Side-chain choices for a minibinder against a glyoxalase-family protein

The target was a glyoxalase/fosfomycin resistance/dioxygenase domain-containing protein from Rhodobacterales, possibly a single domain of it. Its site combined strands bearing hydrophobic side chains with an acidic helical segment and nearby loops.

Target sequence: MSFEPYIHFQGNCEEAMRFYADLFGTEPPFLMRYGDMPEASEGMSEAGKARVMHALIKLGDGALMASDWPEGRDRPQSSVSISHVSDSRAAAQAIFERLLDRAEEMMMPFGETFWADGFGMLRDRFGTAWMINGPTKM

Starting sequence of the 90-residue minibinder: SYDRRETRAQREAKIEAAVEASRRQYADRGYDRVEVEHYFSVQSEDGKTRVIAVLLRLSNARGRVAEVAVFLRDRGGEVSFVRIRVLFER

The predicted pose of the binder on its target:
């Protein structure tokens, strides 16, 4: 059994998940749109039907899942951050810098800490909060 | 809305149906191994229909691989096949 992150977006889930797949080197995301299931999209506009009802990328033994809220029911993302640990400080820094491009907020700039060889916190351009770690110290 | 209130037996039956559908559709492609990668299920807002997607990895000993999503619908306990979508094949 495990806990798995699930992100809700406000219409840009596909763009976000394709970006994350490229960022982390995964296979392309699985995407299921509201329009793929007529029972789930009755009464929606074409834009609403194009929204993502469920998406997934797989990385190692884990998965990052996501969807868009149904049209007209958007809610902001919560205060939860997704934590990632890279194999090296350089890899962690590169990931952080790509997430920082047009980020909504830099909460903690990438730098050394007593617990990690590189660490930073931000909210990216899609509203997702991240904690990016290099290798654990000690 | 997201809903995971299916019983284990109901989920397992839908997974088996999805695996069988993929075997029928790709019978002549030489795949001999099917692995279940992911199960997604949600109930419609009116409560009458459950929408299911099963992500499967198909492979063979020669290194051919495909990933497909099998879509099913459960209406009042009656499960029906909707479609299969290929994510990739190589």
């Amino acid at each position: 059994m495990s806990f798995e992150p699930y992100i809700h977006f406000q219409g840009n889930c596909e763009e976000a998940m394709r970006f994350y797949a490229d960022l982390f080197g995964t296979e392309p995301p699985f995407l299921m749109r509201y329009g793929d299931m007529p029972e789930a999209s009755e009464g929606m506009s074409e834009a609403g039907k194009a929204r993502v009802m469920h998406a997934l990328i797989k990385l190692g033994d884990g998965a990052l899942m996501a969807s868009d809220w149904p049209e007209g029911r958007d809610r902001p993302q919560s205060s939860v951050s997704i934590s990632h640990v890279s194999d090296s400080r350089a890899a962690a820094q590169a990931i952080f810098e790509r997430l920082l491009d047009r980020a909504e907020e830099m909460m903690m700039p990438f730098g050394e800490t007593f617990w990690a060889d590189g660490f930073g916190m931000l909210r990216d351009r899609f509203g997702t909060a991240w904690m990016i770690n290099g290798p654990t110290k000690m | 809305s997201y809903d995971r209130r299916e019983t284990r037996a109901q989920r397992e039956a839908k997974i088996e149906a999805a695996v069988e559908a993929s075997r029928r559709q790709y019978a002549d492609r030489g795949y001999d191994r099917v692995e279940v990668e992911h199960y997604f299920s949600v109930q419609s807002e009116d409560g009458k229909t459950r929408v299911i997607a099963v992500l499967l990895r198909l492979s063979n000993a020669r290194g051919r691989v495909a990933e497909v999503a099998v879509f099913l619908r459960d209406r009042g306990g009656e499960v029906s096949f909707v479609r299969i979508r290929v994510l990739f094949e190589r």

The binder faced this site with four strands and a loop. All structures and effects on binding were computed, not measured. Each round compared one mutation with the baseline, meaning the best design up to that point.

The first round tested Arg83Lys, on the binder's fourth strand, and what it produced was much tighter predicted binding. Both arginine and lysine lay against the target's Asp36 and formed a salt bridge with it, so the contacts did not explain the gain. Lys83 entered the baseline.

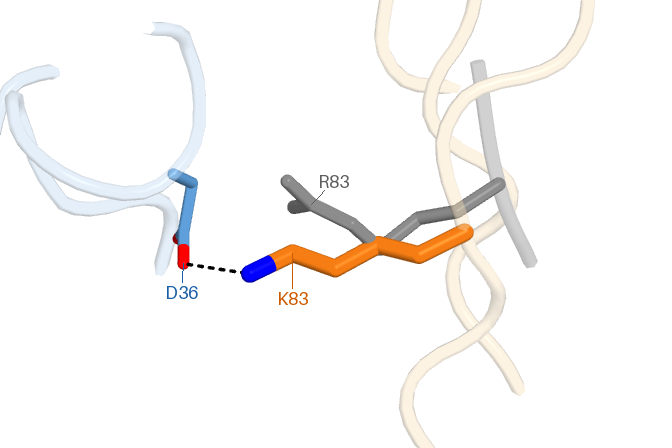
Arg83Lys beside target Asp36, with the old side chain in gray, the new one in orange and the target residue in blue. The close-ups each come from a single predicted structure, whose polar contacts are dashed; the text counts only contacts that most of the models share.

Applied to the third strand, Leu72Phe was predicted to be highly detrimental to binding. Leucine had only grazed the target's Met37, and the variant could not be placed reliably on the target. Side chains alternate sides along a strand, so position 72 may have pointed mostly into the binder, where a ring could disturb the packing. Leu72 stayed.

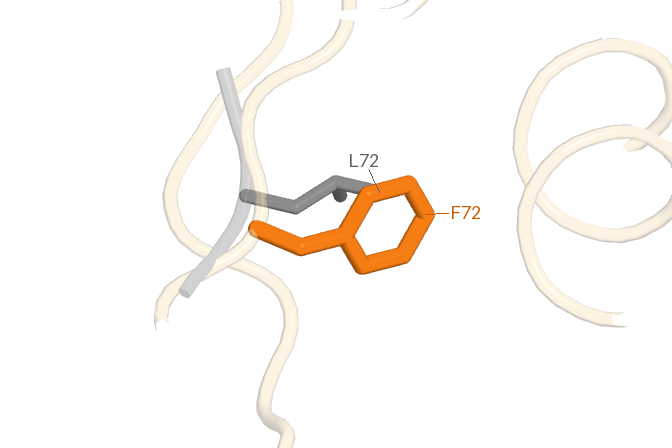
Leu72Phe, with the variant laid onto the baseline's pose and no target residue near enough to draw.

Carrying Phe40Leu on its first strand, the design was probably a far weaker binder than the baseline. Leucine still met the target's Met32 and His54, but binder Thr49 lost target Glu39, and binder Val82 lost target Met37. The broad aromatic ring may have helped seat the whole sheet, and it was retained.

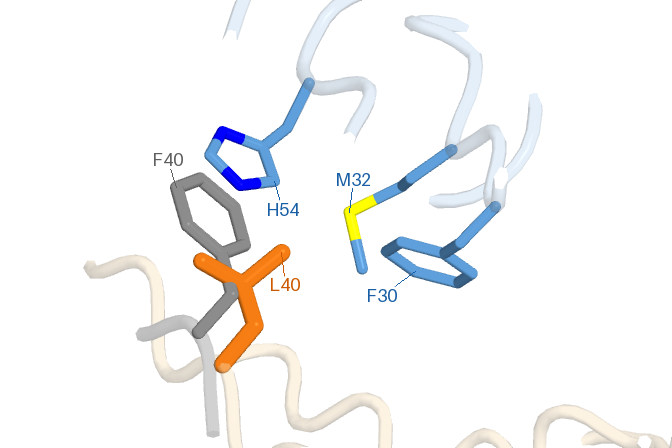
Phe40Leu with target Phe30, Met32 and His54.

What Val82Phe produced on the fourth strand was weaker modelled binding. Valine had rested on the target's Met37, whereas phenylalanine met Pro38, and binder Phe71 lost its contact with target Asp36. The larger side chain plausibly shifted the fit against the helix. The baseline was unchanged.

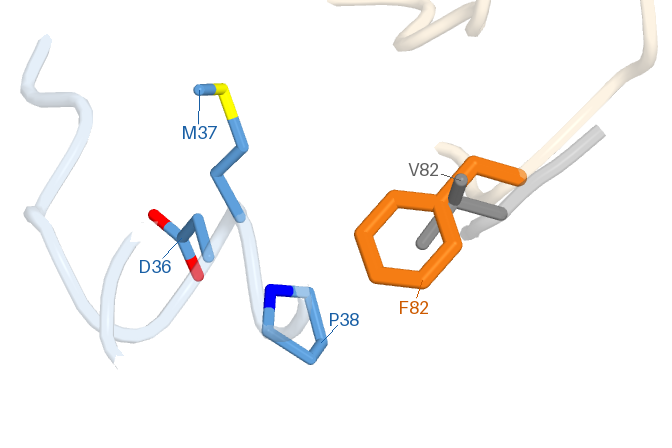
Val82Phe with target Asp36, Met37 and Pro38.

In the binder's loop, Glu45Tyr was predicted to be detrimental to binding. Glutamate had formed a salt bridge with the target's Arg73, while tyrosine merely brushed that residue, Tyr34, Ala40, Met44 and Pro70. Glancing contacts apparently could not replace a charge pair, and Glu45 remained.

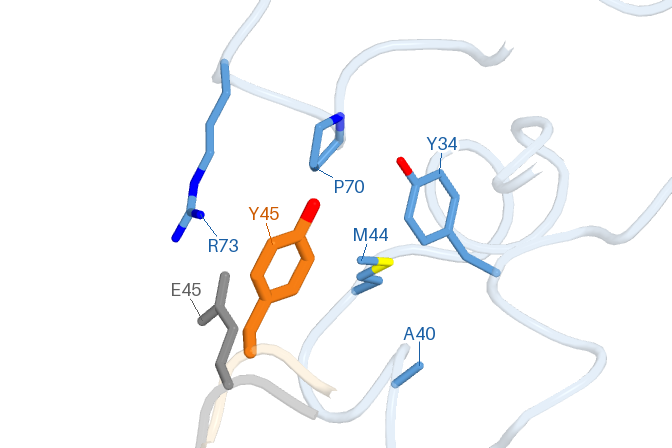
Glu45Tyr with target Tyr34, Ala40, Met44, Pro70 and Arg73.

With His38Val on the first strand, the design was expected to bind far more weakly than the baseline. Histidine had hydrogen-bonded to the target's His54 while touching Phe30 and Leu56, and the variant had no dependable bound arrangement. Valine's short, nonpolar side chain cannot make that hydrogen bond, which was a likely cause. His38 was kept.

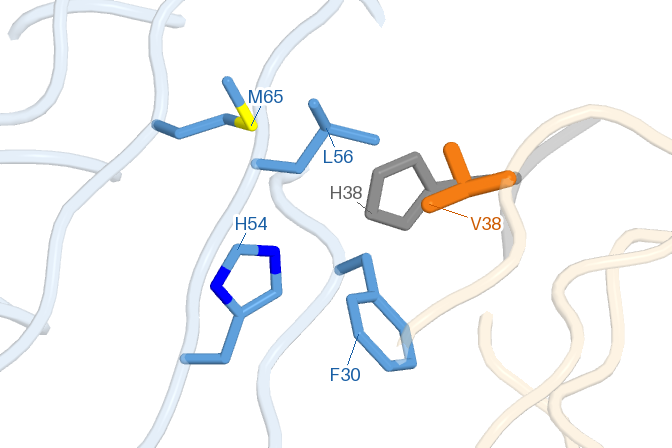
His38Val with target Phe30, His54, Leu56 and Met65.

Leu55Tyr, on the second strand, produced much weaker predicted binding. Leucine had sat against the target's Phe30, but with tyrosine the binder's placement became uncertain. A longer side chain ending in a hydroxyl may have been too bulky or too polar for this hydrophobic patch. The mutation was dropped.

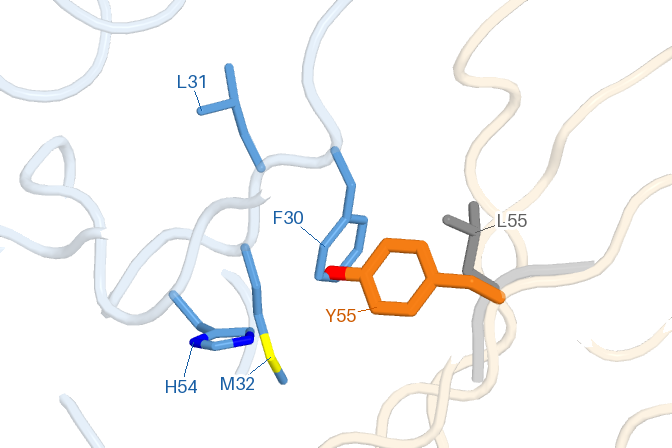
Leu55Tyr laid onto the baseline's pose, with target Phe30, Leu31, Met32 and His54.

Applied to the first strand, Phe40Ile was predicted to harm binding severely. Isoleucine kept the target's Met32 and His54 and added Phe30, while binder Val42 and Leu55 gained target Met53 and Leu56, respectively. At the target's helix, however, binder Val82 and Lys83 lost their packing against Met37 and Asp36. As with leucine, an aliphatic replacement seemed to loosen contacts elsewhere, so Phe40 stayed.

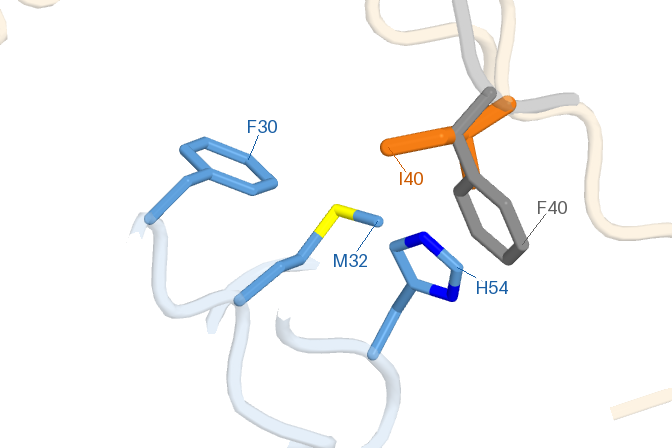
Phe40Ile with target Phe30, Met32 and His54.

Carrying Leu72Val, the design was probably a weaker binder than the baseline. The faint touch on target Met37 disappeared. Binder Val42 gained target Met53, but binder Glu45, Ala53 and Phe71 lost their respective contacts with Arg73, Met32 and Phe30. With both a larger and a smaller residue faring worse, leucine appeared to support the interface indirectly, and it was retained.

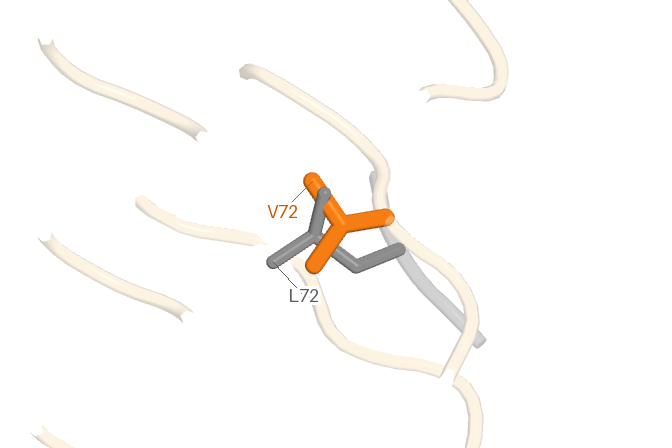
Leu72Val, with no target residue close enough to draw.

What Arg90Lys produced, at the end of the fourth strand, was essentially unaltered predicted binding. Arginine's salt bridge with target Glu27 was lost, and lysine found no lasting partner. Binder Arg57 paired with Glu27 instead, binder Glu67 came near that same negative charge, and binder Val51 gained target Met53. These changes may have cancelled out. The baseline kept Arg90.

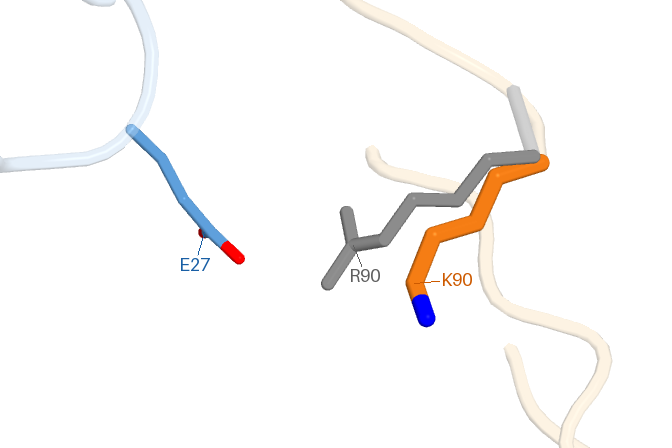
Arg90Lys with target Glu27.

On the same strand, Leu87Val was predicted to be beneficial for binding. Both side chains lay against the target's Phe30, so the contacts offered no clear reason. Valine branches close to the backbone and generally suits strands, which may have steadied this part of the sheet. Val87 joined Lys83 in the baseline.

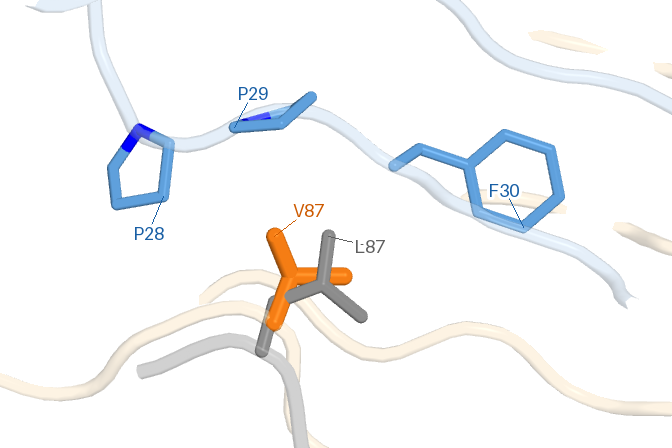
Leu87Val with target Pro28, Pro29 and Phe30.

With Ser44Leu in the loop, the design was expected to be a stronger binder than the baseline. Serine had scarcely reached the target's Glu39, whereas leucine settled against both Glu39 and Ala40. Binder Val51 also gained target Met32 and Met53. Even a charged residue such as glutamate offers nonpolar carbons, and leucine probably covered them better. Leu44 was carried forward.

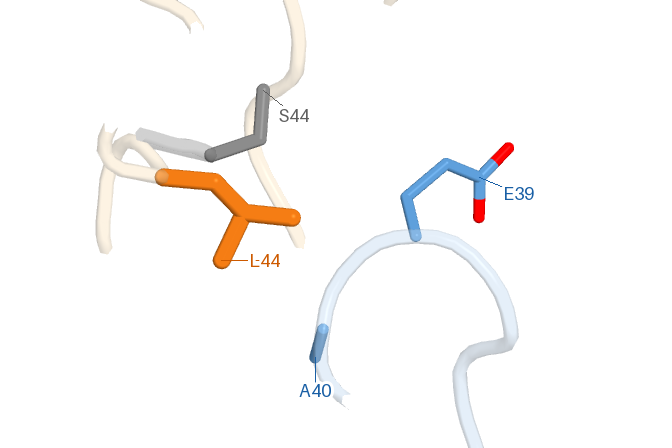
Ser44Leu with target Glu39 and Ala40.

Val51Ala, on the second strand, left computed binding about the same. Valine had touched the target's Met32, Met37 and Met53, while alanine reached only Met37. The lost contacts apparently contributed little, a reminder that touching the target need not make a residue important. Val51 remained in the baseline.

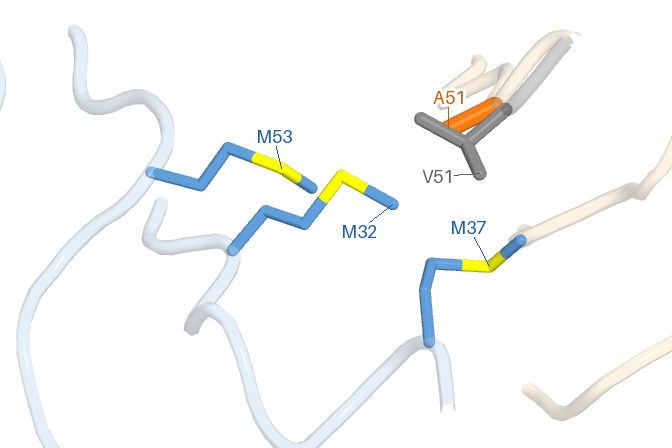
Val51Ala with target Met32, Met37 and Met53.

Applied to the third strand, Phe71Lys was predicted to be strongly detrimental to binding. Lysine kept the target's Met32 and Asp36, even forming a salt bridge with the latter, but lost Phe30. Binder Val51 lost target Met53, and target Lys58 lost both its salt bridge with binder Glu67 and its like-charged neighbor, binder Arg57. The new pairing probably could not repay the cost of replacing a ring with a charge among hydrophobic residues. Phe71 stayed.

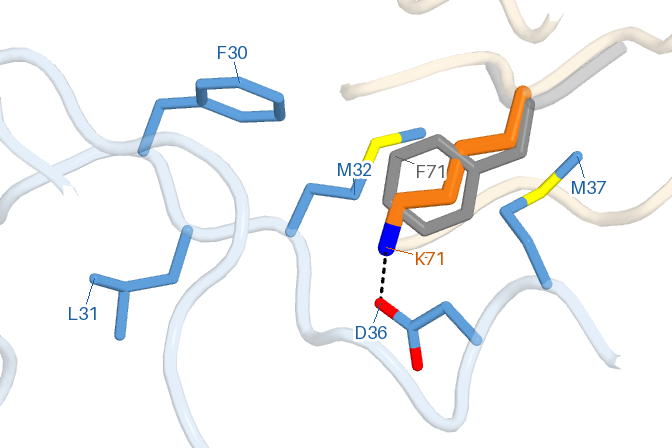
Phe71Lys with target Phe30, Leu31, Met32, Asp36 and Met37.

Carrying Glu45Asp, the design was predicted to bind about as well as the baseline. The shorter acid preserved the salt bridge with target Arg73. Set beside the tyrosine result, this suggested that charge mattered more than reach at this loop position. Glu45 was kept.

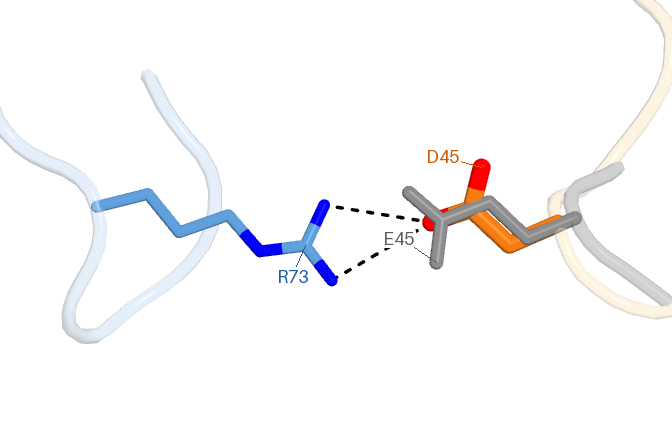
Glu45Asp with target Arg73.

What Val82Leu produced was weaker predicted binding. Leucine, like valine, lay against the target's Met37, while binder Phe71 gained that methionine and binder Val51 lost target Met32. These shifts did not clearly explain the result, although the leucine and phenylalanine variants together suggested limited room. Val82 was retained.

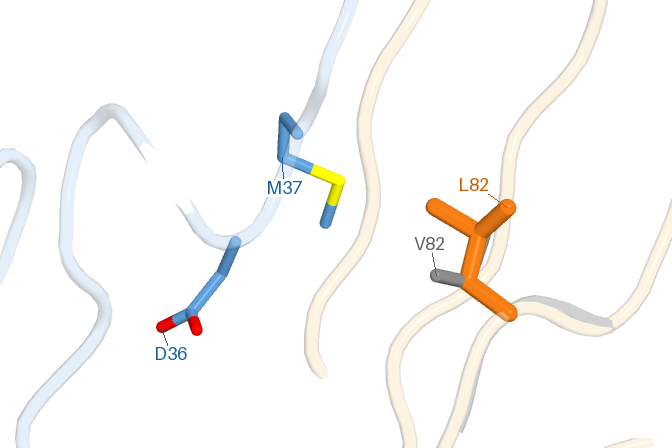
Val82Leu with target Asp36 and Met37.

The best design overall combined Arg83Lys, Leu87Val and Ser44Leu. It was predicted to bind far better than the start, with a confidently modelled interface.

Final sequence: SYDRRETRAQREAKIEAAVEASRRQYADRGYDRVEVEHYFSVQLEDGKTRVIAVLLRLSNARGRVAEVAVFLRDRGGEVSFVKIRVVFER

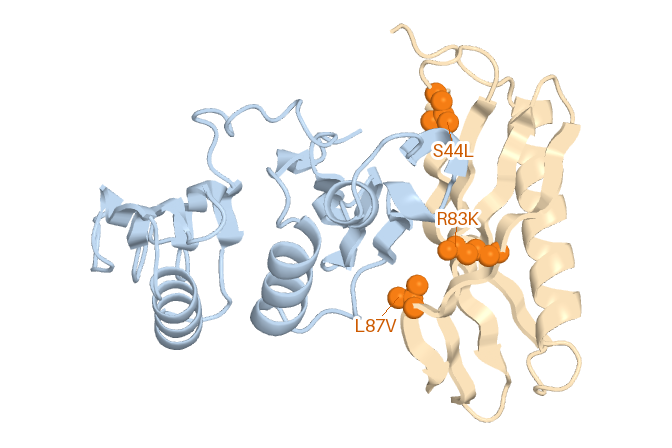
The final complex, with the target in pale blue, the binder in pale orange and side chains differing from the start as orange spheres.

Against this target, the predictions favored a hydrophobic center, with aromatic rings at binder positions 40 and 71 over the target's Met32, and Leu55 and Val87 against its Phe30. Beside them, binder His38 supplied a hydrogen bond to target His54. Along the target's helix, the preferred binder residues were leucine at 44, compact valine at 82 and lysine at 83 opposite Asp36. Either acid served at binder position 45 opposite Arg73, and leucine was preferred at 72 despite little direct contact. Alanine at 51 and lysine at 90 were tolerated. The predictions argued against aliphatic replacements at 38 or 40, a positive charge at 71, tyrosine at 45 or 55, resizing 72 and adding bulk at 82.